# Side-chain replacements in a nanobody against prefoldin subunit beta

The target was prefoldin subunit beta from a Thermoplasmata archaeon.

Target sequence: MALPAKLQNDLRQFQRLQQDLNVLDQQRGQMDLKLRETNHTLEELKALPEDAVIYRSVGNLLVKSKGRSEVEGILTEEKETLEVRVKALERQVNHLKERYETMQQELSRALQAAGVMESPEGGLSPSG

Starting nanobody, numbered sequentially along the chain: QVQLQESGGGLVQAGESLRLSCAASGGTSSIRSMGWFRQAPGKEREFVASIIIILGLIYAMDFVKGRFTISRDNSKNTLYLQMNSLKPEDTAVYYCAASRGPILGITPEKYLYWGQGTQVTVSS

Here is the predicted structure of the unmutated complex.
Amino acid sequence: MALPAKLQNDLRQFQRLQQDLNVLDQQRGQMDLKLRETNHTLEELKALPEDAVIYRSVGNLLVKSKGRSEVEGILTEEKETLEVRVKALERQVNHLKERYETMQQELSRALQAAGVMESPEGGLSPSG
Amino acid sequence: QVQLQESGGGLVQAGESLRLSCAASGGTSSIRSMGWFRQAPGKEREFVASIIIILGLIYAMDFVKGRFTISRDNSKNTLYLQMNSLKPEDTAVYYCAASRGPILGITPEKYLYWGQGTQVTVSS
């Protein structure tokens, strides 16, 4: 059954939007996990002696730190960067989610009006 | 479930080297940190060194400074302990341990998974 050209274009955009949302949300999740591990590691560092010998893996090298305070400083900077990036990703994911939900409703109505889909059996869902 | 298997222990003379391996299997994606402990007869388990896998942070006790090096092969989920300039006081059963969290602490109770141990004996 051939759909109107506008509707075919809208369905194609909807599928693209779903793909973009999934990719972006995966990126947000990976970055959020790193942020949580960075926070937990900062707490673990507080329990170590001030003179704790800590090494950092930098590429293929193992670098001895000057002390606990140096590692705390490095991780604090990384935490701050991750916080900004996670918040930015969250806003982008929420924006795409809103577009996805709006387009889903519009497509459902357009498909019903064209006699292609009987609601609610064939409704489009963003899966979550 | 996560399983840890140590190998590479044995009898050596003072001044010699050994490399211990700990192979991890069974759901290893849940492991966030690994470490080595040792236990001499009649003593409590003693922390040697640990690594937070993703962040690449390593903590090691001062009494092994310069002599022991901890490392990990991520592709094989294998933790290593290179032990150089061994002394009779290094004689112990060496245990591999792992946790689901980023643990750098010396407290054995924070580690969820343990191997069965490998004996290292250093003769004078």

Every structure and binding outcome described here was computed, and none was measured in an experiment.

## Trial 1: L104->V

In the starting nanobody, which served as the first working design, CDR3 residue L104 rested against target L48 and made a backbone hydrogen bond to target E44. Computed binding went down with valine, so leucine stayed. The variant could not be placed reliably on the target. Valine is shorter and branches closer to the backbone, which may have spoiled the fit.

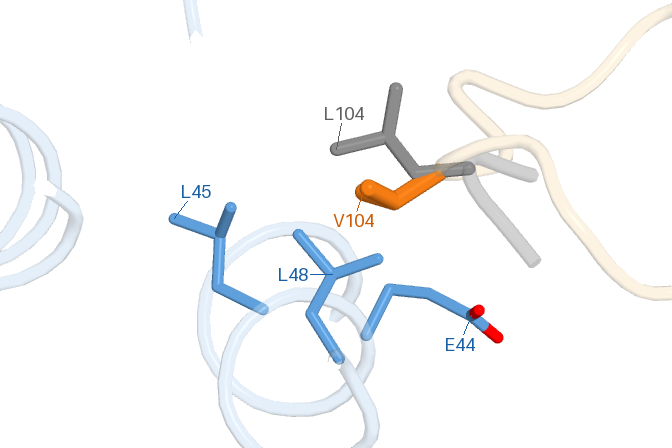
L104->V near target E44, L45 and L48, with the old side chain gray, the new one orange and target residues blue. Here and below, any dashes link polar atoms that lie close in one sampled model; a bond that most other predictions lack is treated as absent in the text.

## Trial 2: I103->V + K110->E

Binder I103 only grazed target E44, whereas binder K110 formed a salt bridge with it. The paired replacements sent computed binding far down and were discarded. No dependable pose emerged. Repulsion between the new glutamate and target E44 was a plausible cause, although the two replacements were not separated.

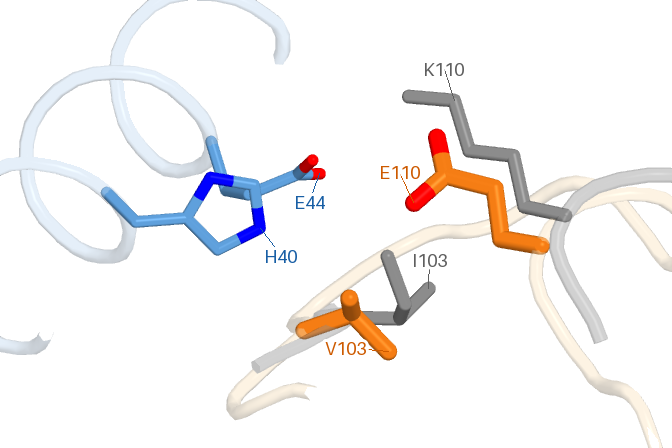
I103->V + K110->E with target H40 and E44.

## Trial 3: L104->I

Binder L104, the neighbor of target L48, was exchanged for its isomer. Computed binding fell, and the working design was unchanged. As with valine, the position of the nanobody became uncertain. Because isoleucine matches leucine in size and hydrophobicity, the site probably depended on shape, with branching at the beta carbon a poor fit.

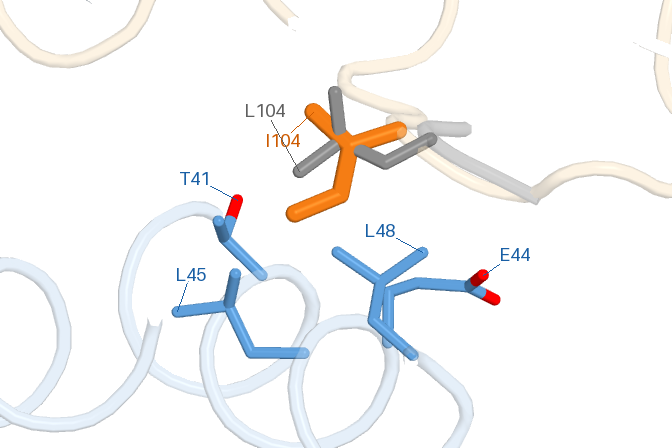
L104->I beside target T41, E44, L45 and L48.

## Trial 4: T107->V

T107 in CDR3 had no lasting contact with the target. Replacing its hydroxyl with a methyl group left computed binding about level, and threonine was retained. Valine made no steady contact either, which likely explained the indifference.

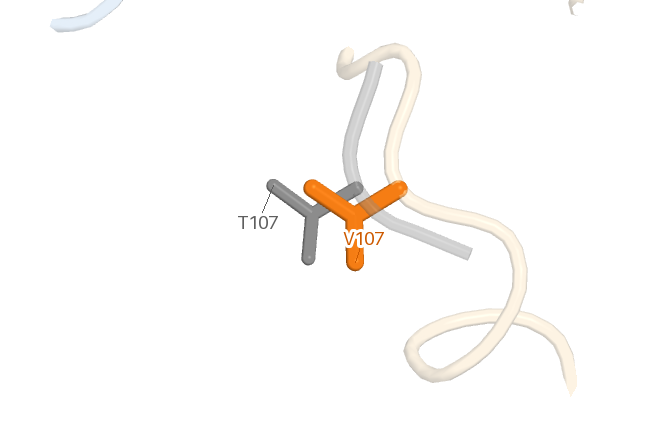
T107->V, with no target residue close enough to be drawn.

## Trial 5: R32->M + G56->H

R32 in CDR1 formed a salt bridge with target E37, and G56 in CDR2 shared a backbone hydrogen bond with target S57. With both replaced, computed binding dropped steeply, and neither change was kept. The model found no convincing pose. Methionine removed a charge and histidine may have crowded the closely paired backbones, so either could have been responsible.

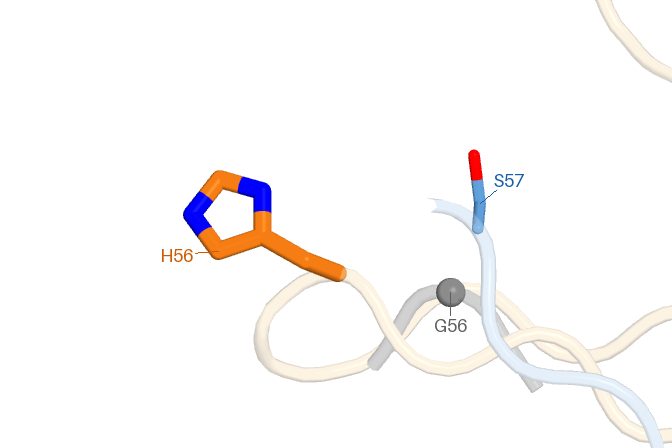
G56->H next to target S57.

## Trial 6: L55->Y

L55 in CDR2 lay against T41 on a target helix. Tyrosine drove computed binding far up and entered the working design.

The new side chain hydrogen-bonded to target T38 and packed against both that residue and target L75. Elsewhere, binder L57 gained contact with target I54 and binder P102 with target T41, while binder I58 lost contact with target L62. Tyrosine probably suited this partly polar surface because it offered a broad ring for packing along with a hydroxyl for hydrogen bonding.

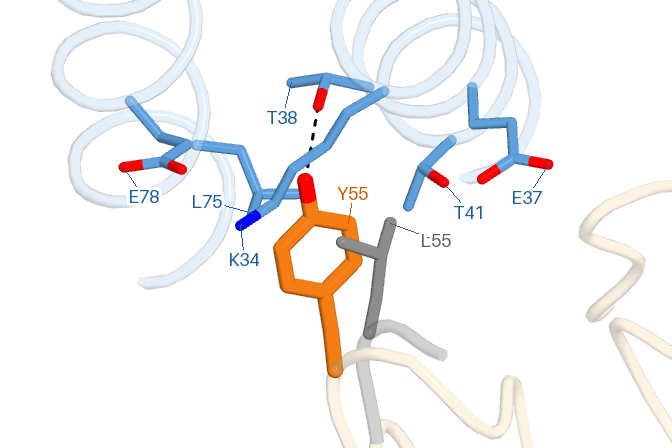
L55->Y among target K34, E37, T38, T41, L75 and E78.

## Trial 7: K110->L

This replacement put a neutral side chain in place of binder K110, the salt-bridge partner of target E44. A large fall in computed binding followed, so lysine stayed. The complex could no longer be modelled with confidence. Since leucine introduced no repelling charge, losing the lysine and its ion pair appeared sufficient to do serious harm.

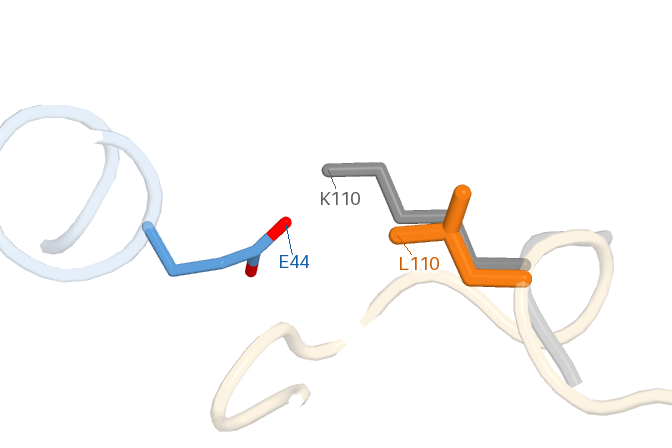
K110->L with target E44.

## Trial 8: R32->Y

Binder R32 both packed against target E37 and paired with its charge. Computed binding went down on replacement with tyrosine, which was not adopted. The tyrosine still touched target E37 and hydrogen-bonded to it, but a neutral hydrogen bond was apparently an incomplete substitute for the salt bridge.

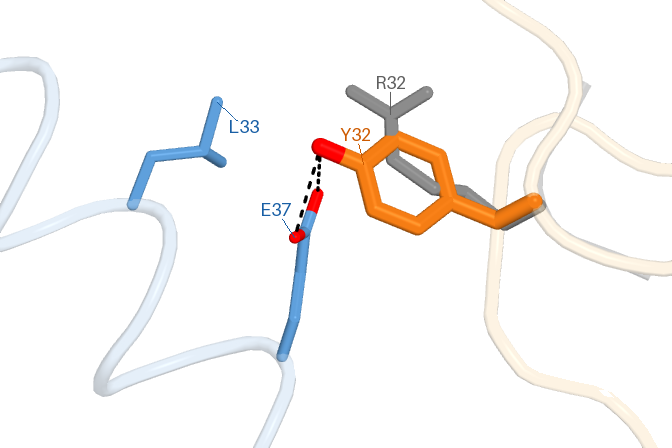
R32->Y near target L33 and E37.

## Trial 9: I54->L + I103->T

Binder I54 in CDR2 leaned on target K34, and binder I103 in CDR3 scarcely reached target E44. Together the replacements raised computed binding, and both were carried forward.

Binder L54 now lay against target K34 and E37, whose charged tips sit on hydrocarbon stems that can support a leucine. Binder T103 packed against target E44 and hydrogen-bonded to it, and binder P102 gained contact with target E37. Meanwhile, binder I52 lost its packing with target T41, and binder G105 its backbone hydrogen bond to target E44. This trial alone could not assign the gain to either replacement.

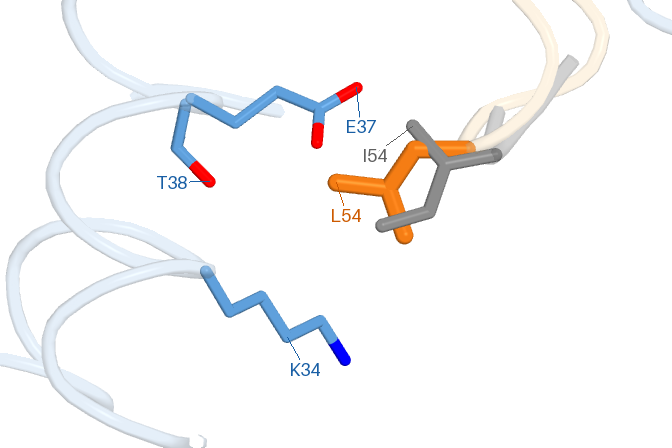
I54->L beside target K34, E37 and T38.

## Trial 10: I52->T

By this point, I52 in CDR2 only brushed target T41. Computed binding went up with threonine, and the working design took it on. Binder T52 had no steady target contact, however, and binder L104 lost its backbone hydrogen bond to target E44. The contacts did not explain the improvement.

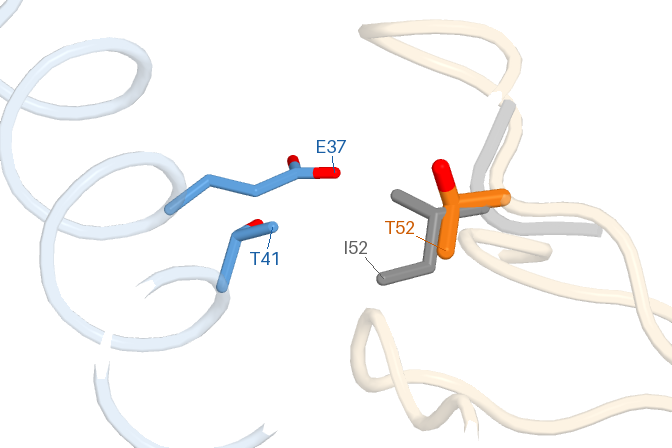
I52->T with target E37 and T41.

## Trial 11: T103->K

Binder T103, hydrogen-bonded to target E44, was replaced with a positively charged residue. Computed binding hardly moved, and threonine remained. The lysine formed a salt bridge with target E44, and binder L104 recovered its backbone hydrogen bond to the same residue. With binder K110 already paired to that glutamate, another positive charge may have had little to add.

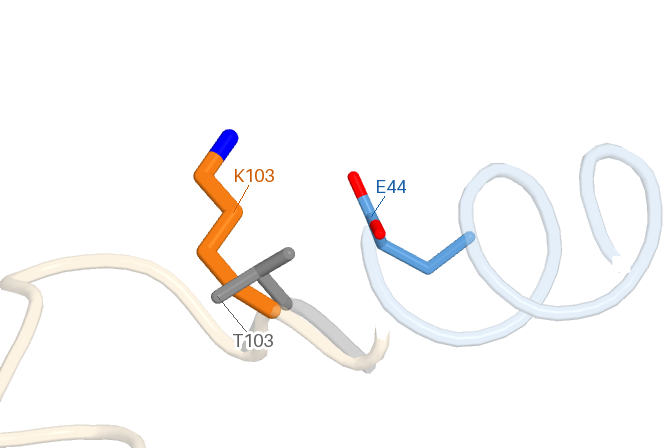
T103->K next to target E44.

## Trial 12: Y55->M

In the working design, binder Y55 hydrogen-bonded to target T38 and packed against target T38, L75 and E78. Methionine brought computed binding sharply down and was rejected. Of those contacts it kept only target L75. Binder L54 also lost its packing with target K34, as did binder L57 with target L45. A flexible, nonpolar chain seemed unable to stand in for the ring and hydroxyl.

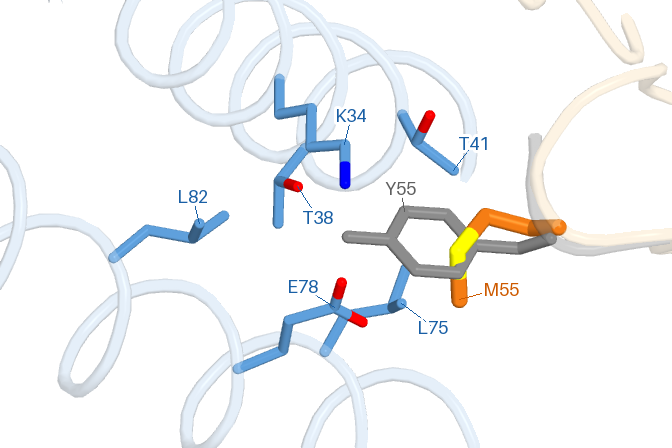
Y55->M among target K34, T38, T41, L75, E78 and L82.

## Trial 13: T103->I

Binder T103, with its hydrogen bond to target E44, was returned to the original isoleucine. Computed binding held roughly steady, so the working design kept threonine. Isoleucine made only glancing contact with target E44, suggesting that the hydrogen bond mattered little. By inference, I54->L was the likelier source of the gain in trial 9, although binder position 52 had changed since then.

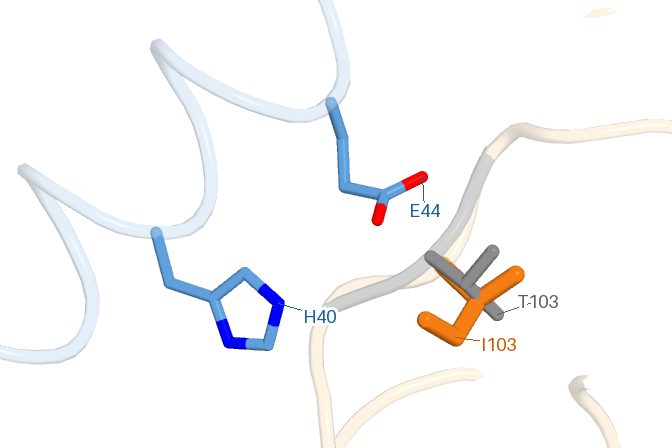
T103->I near target H40 and E44.

## Trial 14: L54->A + Y55->E

Binder L54 covered target K34 and E37, while binder Y55 engaged target T38, L75 and E78. Computed binding went far down, and the pair was dropped.

Alanine made no lasting contact, and glutamate settled against target T41 with a hydrogen bond. Packing was also lost between binder L57 and target L45, and between binder P102 and target E37. Reduced nonpolar surface and a new negative charge near target glutamates could both have contributed.

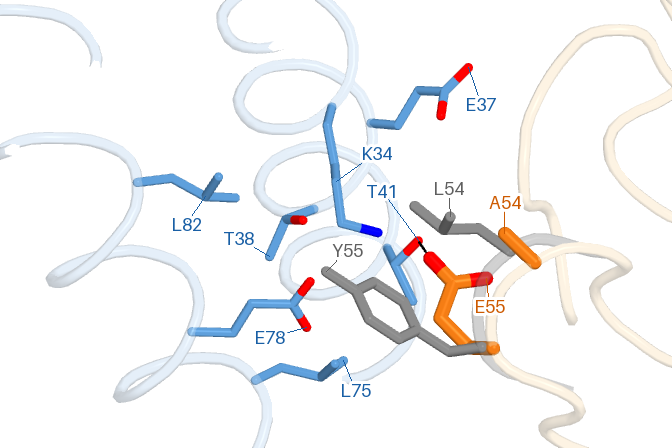
L54->A + Y55->E with target K34, E37, T38, T41, L75, E78 and L82.

## Trial 15: G101->T

G101 in CDR3 made only faint contact with target H40. Giving it a threonine side chain produced no clear change in computed binding, and glycine stayed. The threonine packed against target H40, and binder T103 gained packing with target E44. These added contacts presumably contributed little, or were offset by the cost of fitting a branched residue into the loop.

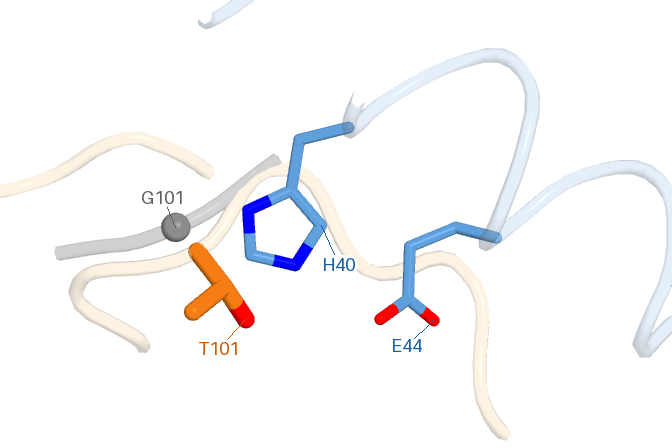
G101->T beside target H40 and E44.

## Trial 16: L57->G

L57 in CDR2 nestled among target L45 and V71, on helices, and target I54 and R56, in a loop and the adjoining strand. Removing its side chain caused a steep drop in computed binding, so leucine was retained.

Glycine only grazed target S57, and the nanobody shifted. Binder L54 moved from target K34 and E37 to target T41, and binder R32 lost its packing with target E37. Binder Y55 picked up target K34, and binder I58 gained a backbone hydrogen bond with target S57. The leucine had probably acted as a hydrophobic anchor that held the surrounding contacts in register.

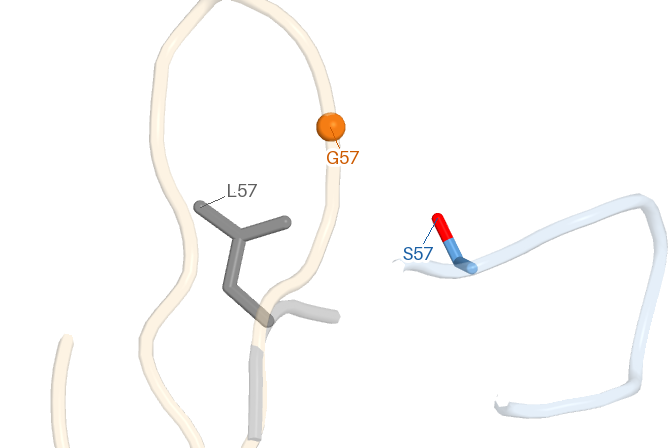
L57->G near target S57, with the old binder laid onto the new pose.

## Trial 17: Y55->L

Binder Y55, in contact with target T38, L75 and E78, was changed back to the starting leucine. Computed binding fell a long way, and tyrosine kept its place. Leucine reached only target T41, while binder L57 lost contact with target L45 and binder P102 with target T41. This mirrored trial 6 and suggested that the later replacements had not lessened the need for tyrosine's reach and hydrogen bond.

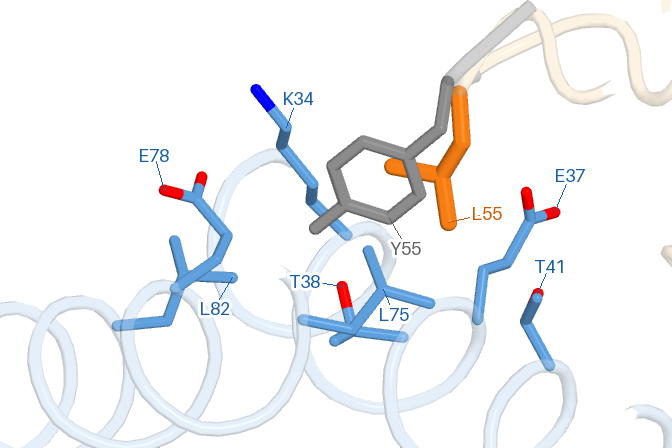
Y55->L among target K34, E37, T38, T41, L75, E78 and L82.

## Trial 18: R32->Y + Y59->W

Binder R32 held its salt bridge with target E37, and Y59 in CDR2 rested on target L48 and A52. Computed binding declined, and neither replacement was adopted. Binder Y32 kept only packing with target E37, while binder W59 preserved the old contacts and added target V53. R32->Y had lowered computed binding by itself in trial 8 and might have accounted for this result, leaving the effect of tryptophan unresolved.

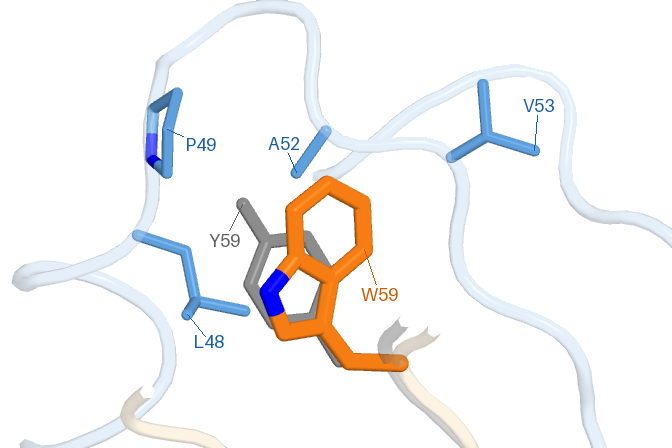
Y59->W with target L48, P49, A52 and V53.

## The final design and what the target favored

The best design was the working design reached in trial 10, carrying I52->T + I54->L + L55->Y + I103->T. Its computed binding was far above that of the starting nanobody, and its interface was predicted with confidence.

Final sequence: QVQLQESGGGLVQAGESLRLSCAASGGTSSIRSMGWFRQAPGKEREFVASITILYGLIYAMDFVKGRFTISRDNSKNTLYLQMNSLKPEDTAVYYCAASRGPTLGITPEKYLYWGQGTQVTVSS

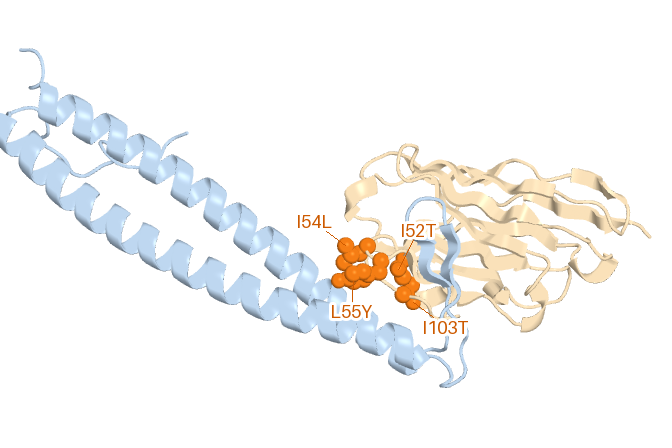
The whole final complex, with the target pale blue, the binder pale orange and side chains that differ from the start as orange spheres.

The predictions favored an interface built around CDR2. Tyrosine at binder position 55, spanning target T38, L75 and E78, did far better than leucine or methionine. Binder L57 supplied hydrophobic bulk between the target's helices and strand, flanked by backbone hydrogen bonds from binder G56 and I58 to target S57 and Y55. Leucine was probably preferred at binder position 54, and threonine was preferred to isoleucine at 52 for reasons the contacts did not reveal.

Around this core, the predictions favored positive charges facing the target's helical glutamates: binder R32 for target E37 and binder K110 for target E44. They also favored leucine at binder position 104, against target L45 and L48. Binder positions 101, 103 and 107 tolerated the single replacements tried, and extra contacts at the first two brought no clear predicted gain. The changes to avoid in the binder, by these predictions, were removing either positive charge, placing a beta-branched residue at 104, stripping the side chain from 57 and giving up the tyrosine at 55.